Q: The target is a DUF6194 domain-containing protein from Actinoplanes: MELDELAARICRLPEVVQLIAGPGTGAPELSWGDRFFFVGEDRMRPFATIVVRDVPGFDECSGLDRPGVFRLNLELGRSRFGDLFGFGPEEFAARRSGIDFATPDRWFPHPVYAVQSWASVVNPVTVDVDSLIGHARGRRR

The starting design is a 65-residue minibinder: MKDKRRKPLGFIMPGMSEEMFDEVEKELGFELLYDKESEEFMNKNPKKVIEVVKRVNDEYNERVR

This is the structural model for those sequences.
Amino acid sequence: MELDELAARICRLPEVVQLIAGPGTGAPELSWGDRFFFVGEDRMRPFATIVVRDVPGFDECSGLDRPGVFRLNLELGRSRFGDLFGFGPEEFAARRSGIDFATPDRWFPHPVYAVQSWASVVNPVTVDVDSLIGHARGRRR
Amino acid sequence: MKDKRRKPLGFIMPGMSEEMFDEVEKELGFELLYDKESEEFMNKNPKKVIEVVKRVNDEYNERVR
């Protein structure tokens, strides 16, 4: 699935606003090109993001500096996170060494925010995204 | 309009609570807003911003274990 098509699917959900980070947006340069999806007037807490680059020293496990590579991130909440992975967000630290954060078309716990119930997928093709996107959106009323 | 809670940290800290965000600002000594001054601060201090954000996130993760 192309990045623009994925973004358009997210934006069809009720009250979703997309911000694309860039100069003059208030976003730091390290995030430029990334996309943030909010509900209503909230601009602090996106329910979904699409990131297109590694952030050295912080979020660099997915090899995002490769051409055409992007990662969708969703806040799923404890219950859906547990259903997806078979363990709760609080167990992430203990399981981190066994997790692959780079293989495309496979859901994995967010490398930085799994403890806050975030999940990620690199360049989804066959995996279900619509159900999880709808779930993440629905948590925000 | 009072928009302190509409801070741009969602661009680099989407999983953080308001408490964690307040701690990041305290350690940076800078109030981050949707404005040019905040964008410039972060662009002039990228390593410090990342180190502080990562440290605050790591400390939170240790507390919820």

Where does it sit?

A: A binder loop lies across target residues including Pro28, Phe36, Pro46 and Tyr113, while the binder's helices reach the target's Met44, Phe58 and Gln116. All structures and outcomes here are computed, with none measured experimentally.

Q: What happens with Glu18 to Asp and Asn61 to Asp together?

A: Binder Glu18 rests against target Met44, while binder Asn61 touches target Val115 and hydrogen-bonds to Gln116. The mutant scores level with the start, which remains the baseline. Asp18 trades its contact for a salt bridge to target Arg45, and Asp61 keeps the same partners.

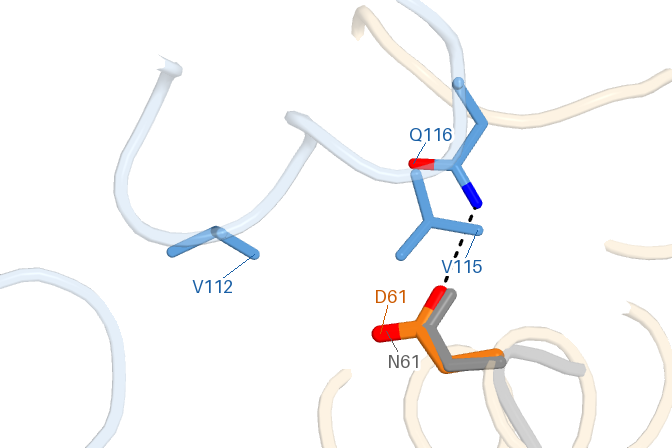
Asn61 to Asp, with the old side chain gray, the new one orange, and target Val112, Val115 and Gln116 blue. Each close-up shows one of several predicted models, with close polar atoms joined by dashes; the discussion ignores those that don't recur across predictions.

Q: And Phe21 to His?

A: Phe21, in the binder's second helix, leans on target Met44. Histidine is predicted to strengthen binding, and this mutant becomes the baseline. His21 still meets that methionine, now joined by binder Pro8. A smaller, more polar ring may fit this spot more comfortably.

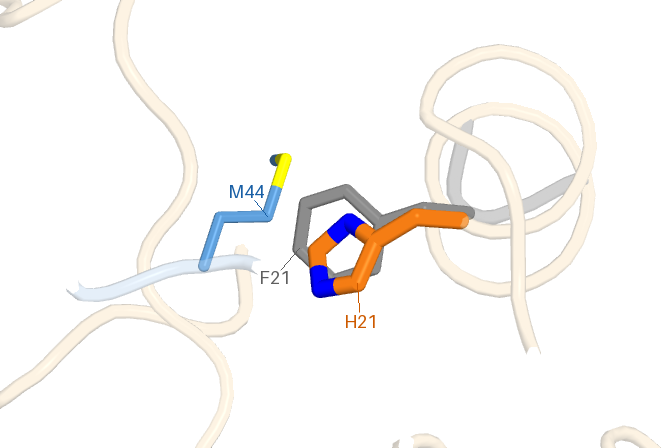
Phe21 to His beside target Met44.

Q: What about Met13 to Val?

A: This binder loop residue only grazes target Tyr113. The mutant scores below the baseline. Valine gains packing and a backbone hydrogen bond with that tyrosine, but contacts elsewhere with target Leu19, Ala93 and Val115 disappear. Its branched side chain may shift how the binder sits.

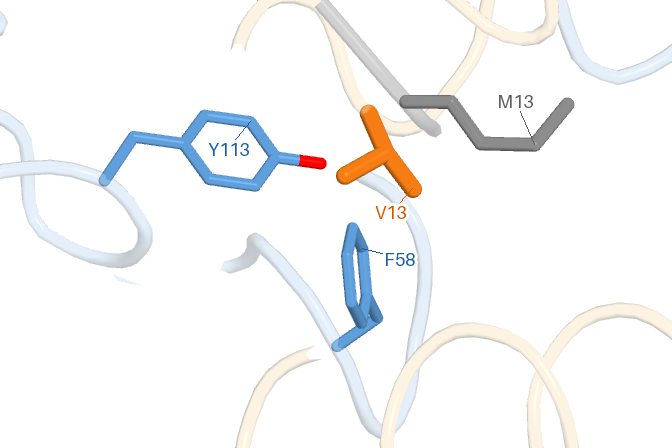
Met13 to Val near target Phe58 and Tyr113.

Q: How does Lys7 to Glu fare?

A: Lys7, in the binder's first helix, brushes target Arg43 and Met44. The charge reversal is computed to be unfavorable. Glutamate only skims the arginine, and binder Glu39 loses target Pro23. These small changes don't clearly explain the result.

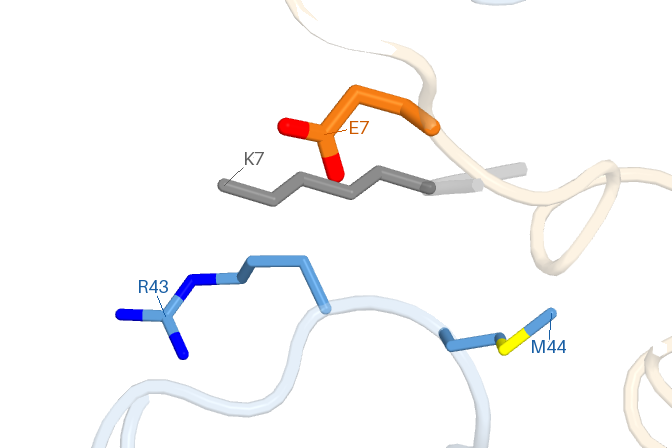
Lys7 to Glu near target Arg43 and Met44.

Q: What does Asn43 to Lys do?

A: From the binder's third helix, Asn43 touches target Glu29 and hydrogen-bonds to its backbone. The mutant is a poorer predicted binder than the baseline. Lysine finds no lasting contact, suggesting that a short amide reaching the backbone is worth more here than a positive charge near the glutamate.

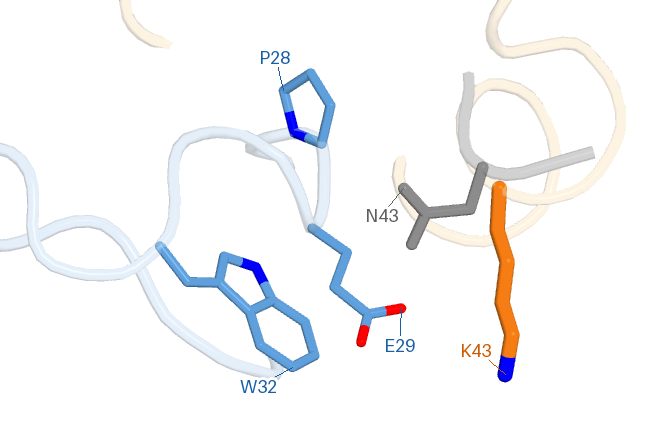
Asn43 to Lys with target Pro28, Glu29 and Trp32.

Q: And Asn57 to Ser, in the binder's fourth helix?

A: In the baseline, Asn57 hydrogen-bonds to the backbone of target Val112 and lies against Tyr113. Serine is predicted to weaken binding. It makes only glancing contact with target Phe58 and Tyr113, probably being too short to keep the hydrogen bond.

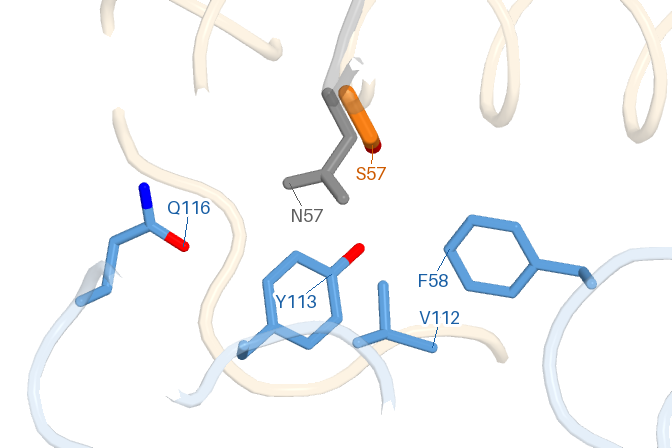
Asn57 to Ser with target Phe58, Val112, Tyr113 and Gln116.

Q: What if Gly15 to Ser is paired with His21 to Phe?

A: Gly15, in the binder loop, lightly touches target Tyr113, Gln116 and Trp118, and binder His21 sits on target Met44. The pair scores below the baseline. Serine hydrogen-bonds to target Gln116 and Trp118, while Phe21 keeps the methionine contact and binder Pro8 loses it. Undoing the favorable histidine could account for the drop, so serine's own effect is unclear.

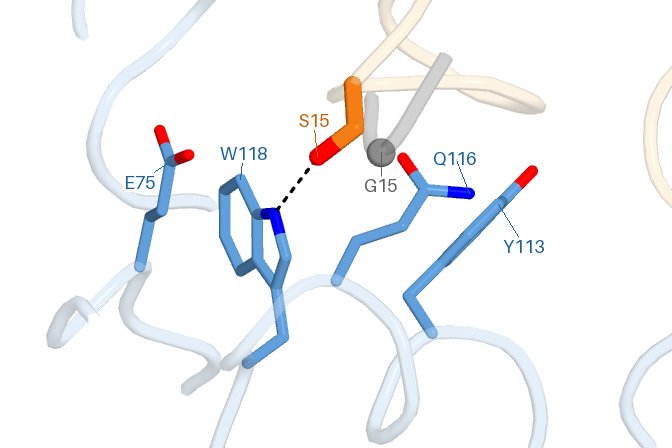
Gly15 to Ser with target Glu75, Tyr113, Gln116 and Trp118.

Q: How about Asn57 to Asp?

A: This again replaces the amide that meets target Val112 and Tyr113. The mutant is expected to be a much weaker binder than the baseline. Aspartate hydrogen-bonds to target Gln116 instead. It matches asparagine in size but cannot donate a hydrogen bond to a backbone carbonyl, and partly burying its charge may add to the cost.

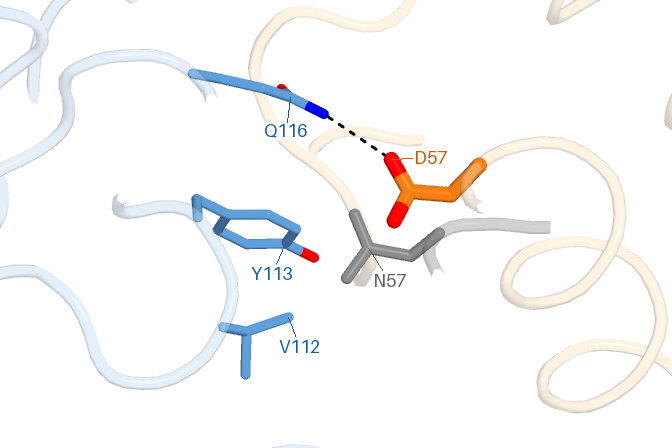
Asn57 to Asp with target Val112, Tyr113 and Gln116.

Q: What comes of Pro8 to Arg with Ile12 to Leu?

A: Both lie in the binder loop, where Pro8 touches target Met44 and Ile12 makes a backbone hydrogen bond to target Tyr113. The mutant scores above the baseline, and both mutations carry forward. Those contacts persist, Leu12 adds packing against target Leu30 and Phe58, and binder Arg5 gains a salt bridge to target Asp42. Leucine's shape may suit that hydrophobic patch, though neither mutation can be credited alone.

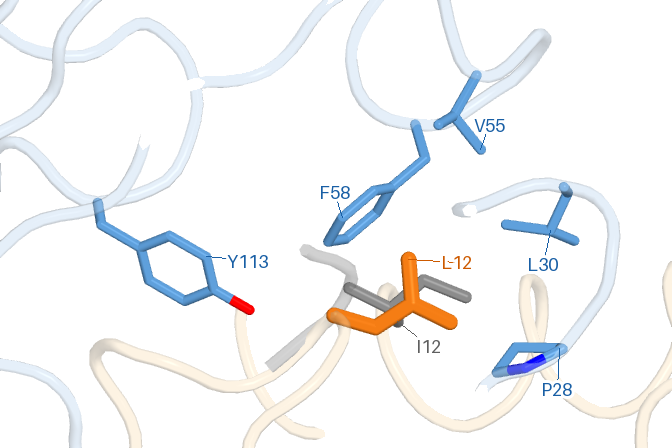
Ile12 to Leu among target Pro28, Leu30, Val55, Phe58 and Tyr113.

Q: And Gly10 to Pro, in the same loop?

A: Gly10 shares a backbone hydrogen bond with target Arg43. Proline is computed to be favorable and joins the baseline. That bond goes, as does binder Arg5's salt bridge, but the ring nestles against target Phe36, Phe38 and Pro46. Nonpolar packing and a stiffer loop probably outweigh the losses.

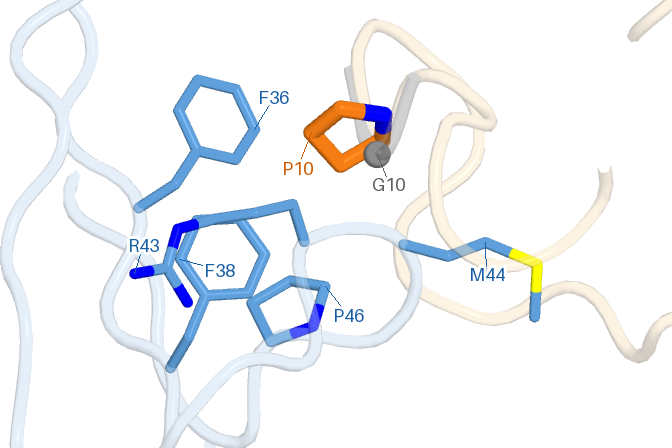
Gly10 to Pro with target Phe36, Phe38, Arg43, Met44 and Pro46.

Q: What does His21 to Trp give?

A: Binder His21 rests on target Met44. With tryptophan, the design scores far below the baseline. The partner is unchanged, so contacts alone don't explain it. Bulk is a plausible cause, since histidine also outranks the larger phenylalanine.

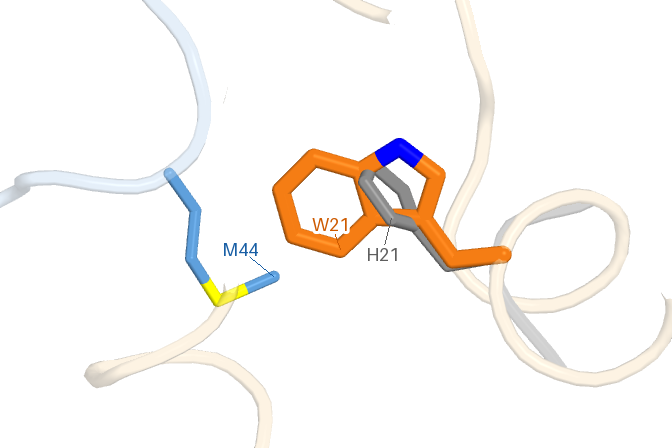
His21 to Trp beside target Met44.

Q: How does Pro10 to Lys compare?

A: Binder Pro10 sits against target Phe36, Phe38 and Pro46. Lysine is predicted to weaken binding greatly. It touches target Met44 and Pro46 but leaves both aromatic rings. A flexible, charged chain seems a poor substitute for a compact nonpolar ring.

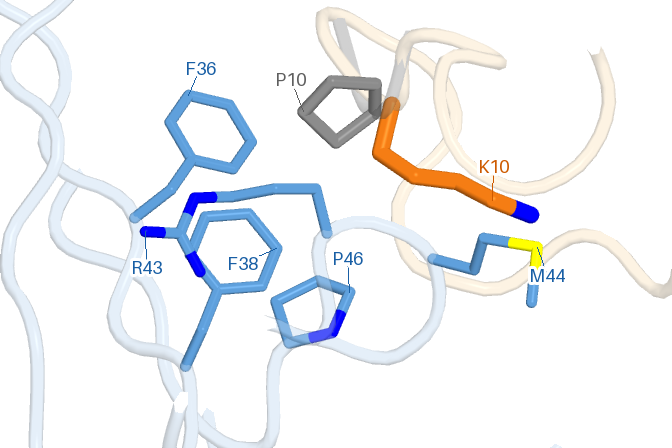
Pro10 to Lys with target Phe36, Phe38, Arg43, Met44 and Pro46.

Q: What about Gly15 to Ile?

A: Binder Gly15 just brushes target Tyr113, Gln116 and Trp118. The mutant is a far poorer predicted binder than the baseline. Isoleucine packs against these residues, but binder Pro14 loses target Trp118 and binder Met16 loses target Tyr113. The added bulk likely pushes its neighbors out of place.

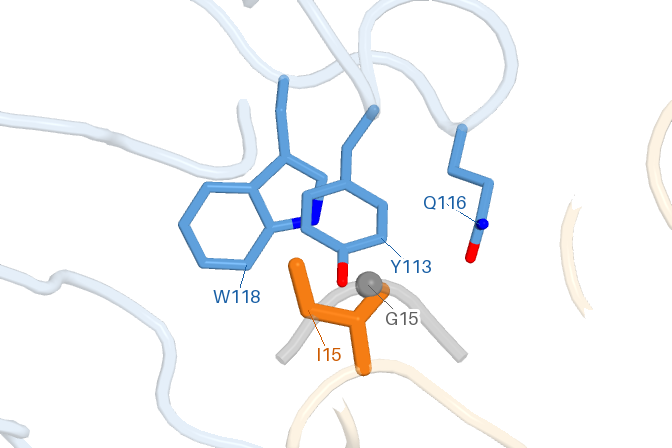
Gly15 to Ile with target Tyr113, Gln116 and Trp118.

Q: And Phe11 to Leu together with Ile50 to Val?

A: Binder Phe11 spreads over target Leu19, Gly26, Ala27, Pro28, Ser31 and Phe36, while Ile50, in the binder's fourth helix, meets target Val55 and Phe58. The combination is computed to be strongly unfavorable. Leu11 retains only target Pro28, and Val50 hardly reaches the surface. Both smaller residues probably underfill their sites, though their shares can't be separated.

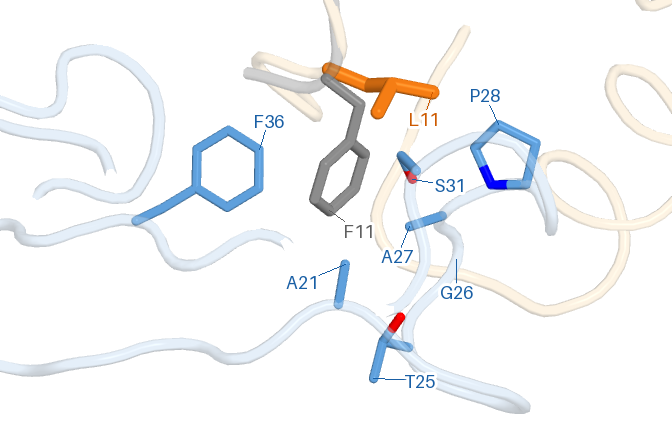
Phe11 to Leu with target residues including Ala27, Pro28, Ser31 and Phe36.

Q: What happens with Phe11 to Trp?

A: The baseline's phenyl ring spans that same patch, from target Leu19 to Pro28 and Phe36. The mutant is expected to be a weaker binder. Tryptophan holds only target Pro28 and Phe36, and binder Ile50 loses target Phe58. The larger ring apparently cannot settle in as closely.

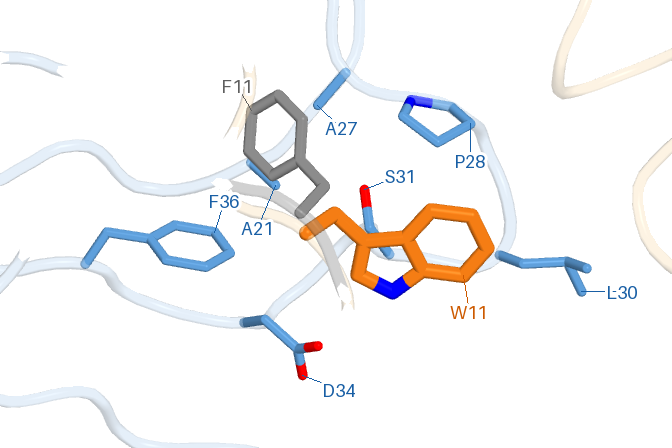
Phe11 to Trp with target residues including Pro28, Ser31 and Phe36.

Q: And Ile50 to Met?

A: Binder Ile50 lies against target Val55 and Phe58. The mutant scores far below the baseline. Methionine keeps both and adds target Leu30, but binder Leu12 loses target Val55 and Phe58. The longer chain may crowd the leucine off their shared patch.

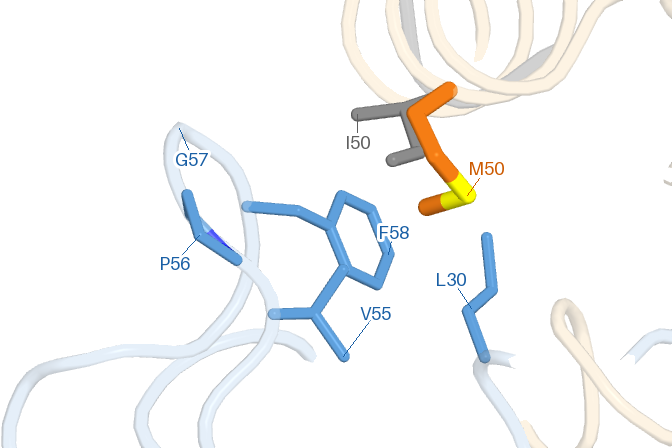
Ile50 to Met with target Leu30, Val55, Pro56, Gly57 and Phe58.

Q: What about Pro10 to Gly with Gly15 to Ile?

A: Binder Pro10 covers target Phe36, Phe38 and Pro46, and binder Gly15 skims target Tyr113, Gln116 and Trp118. Together the mutations are predicted to weaken binding sharply. Gly10 makes only faint contact, while Ile15 presses on glycine's former neighbors and target Glu75. Each choice is also unfavorable separately, so both likely contribute.

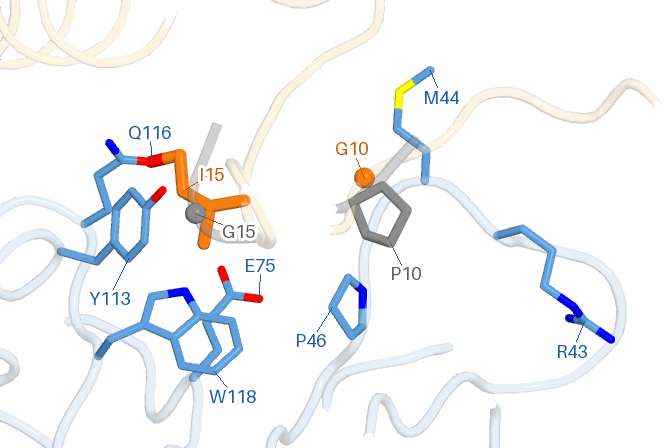
Pro10 to Gly and Gly15 to Ile with target residues including Pro46, Glu75, Tyr113, Gln116 and Trp118.

Q: Which design is best overall?

A: The one combining Pro8 to Arg, Gly10 to Pro, Ile12 to Leu and Phe21 to His. It scores far above the start, and its interface is predicted with confidence. Its sequence is: MKDKRRKRLPFLMPGMSEEMHDEVEKELGFELLYDKESEEFMNKNPKKVIEVVKRVNDEYNERVR

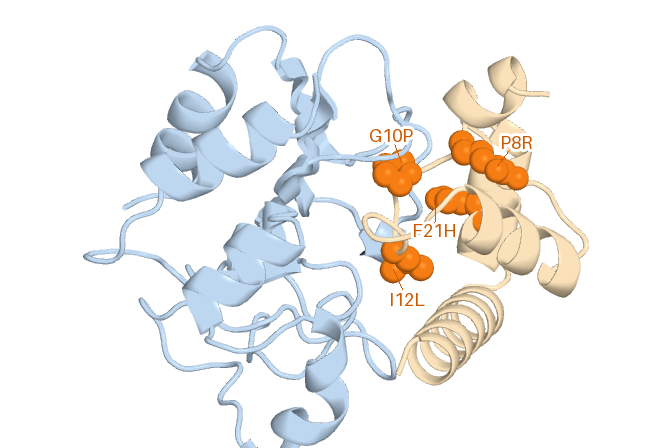
The final complex, with the target pale blue, the binder pale orange and side chains that differ from the start as orange spheres.

Q: What does this target want from a binder?

A: The predictions favor a closely fitted, nonpolar binder loop: proline at 10 against target Phe36 and Phe38, phenylalanine at 11 over target Pro28 and Phe36, and leucine at 12, favored alongside Arg8, sharing target Val55 and Phe58 with binder Ile50. Around the loop, they favor histidine at 21 on target Met44, and asparagines at 43 and 57 whose neutral amides hydrogen-bond to the target's backbone.

They disfavor extra bulk at binder positions 11, 15 and 21, a longer chain at 50, lysine at 10 or 43, and serine or aspartate at 57. Added contacts at one position tend not to pay in these models when neighboring residues lose theirs.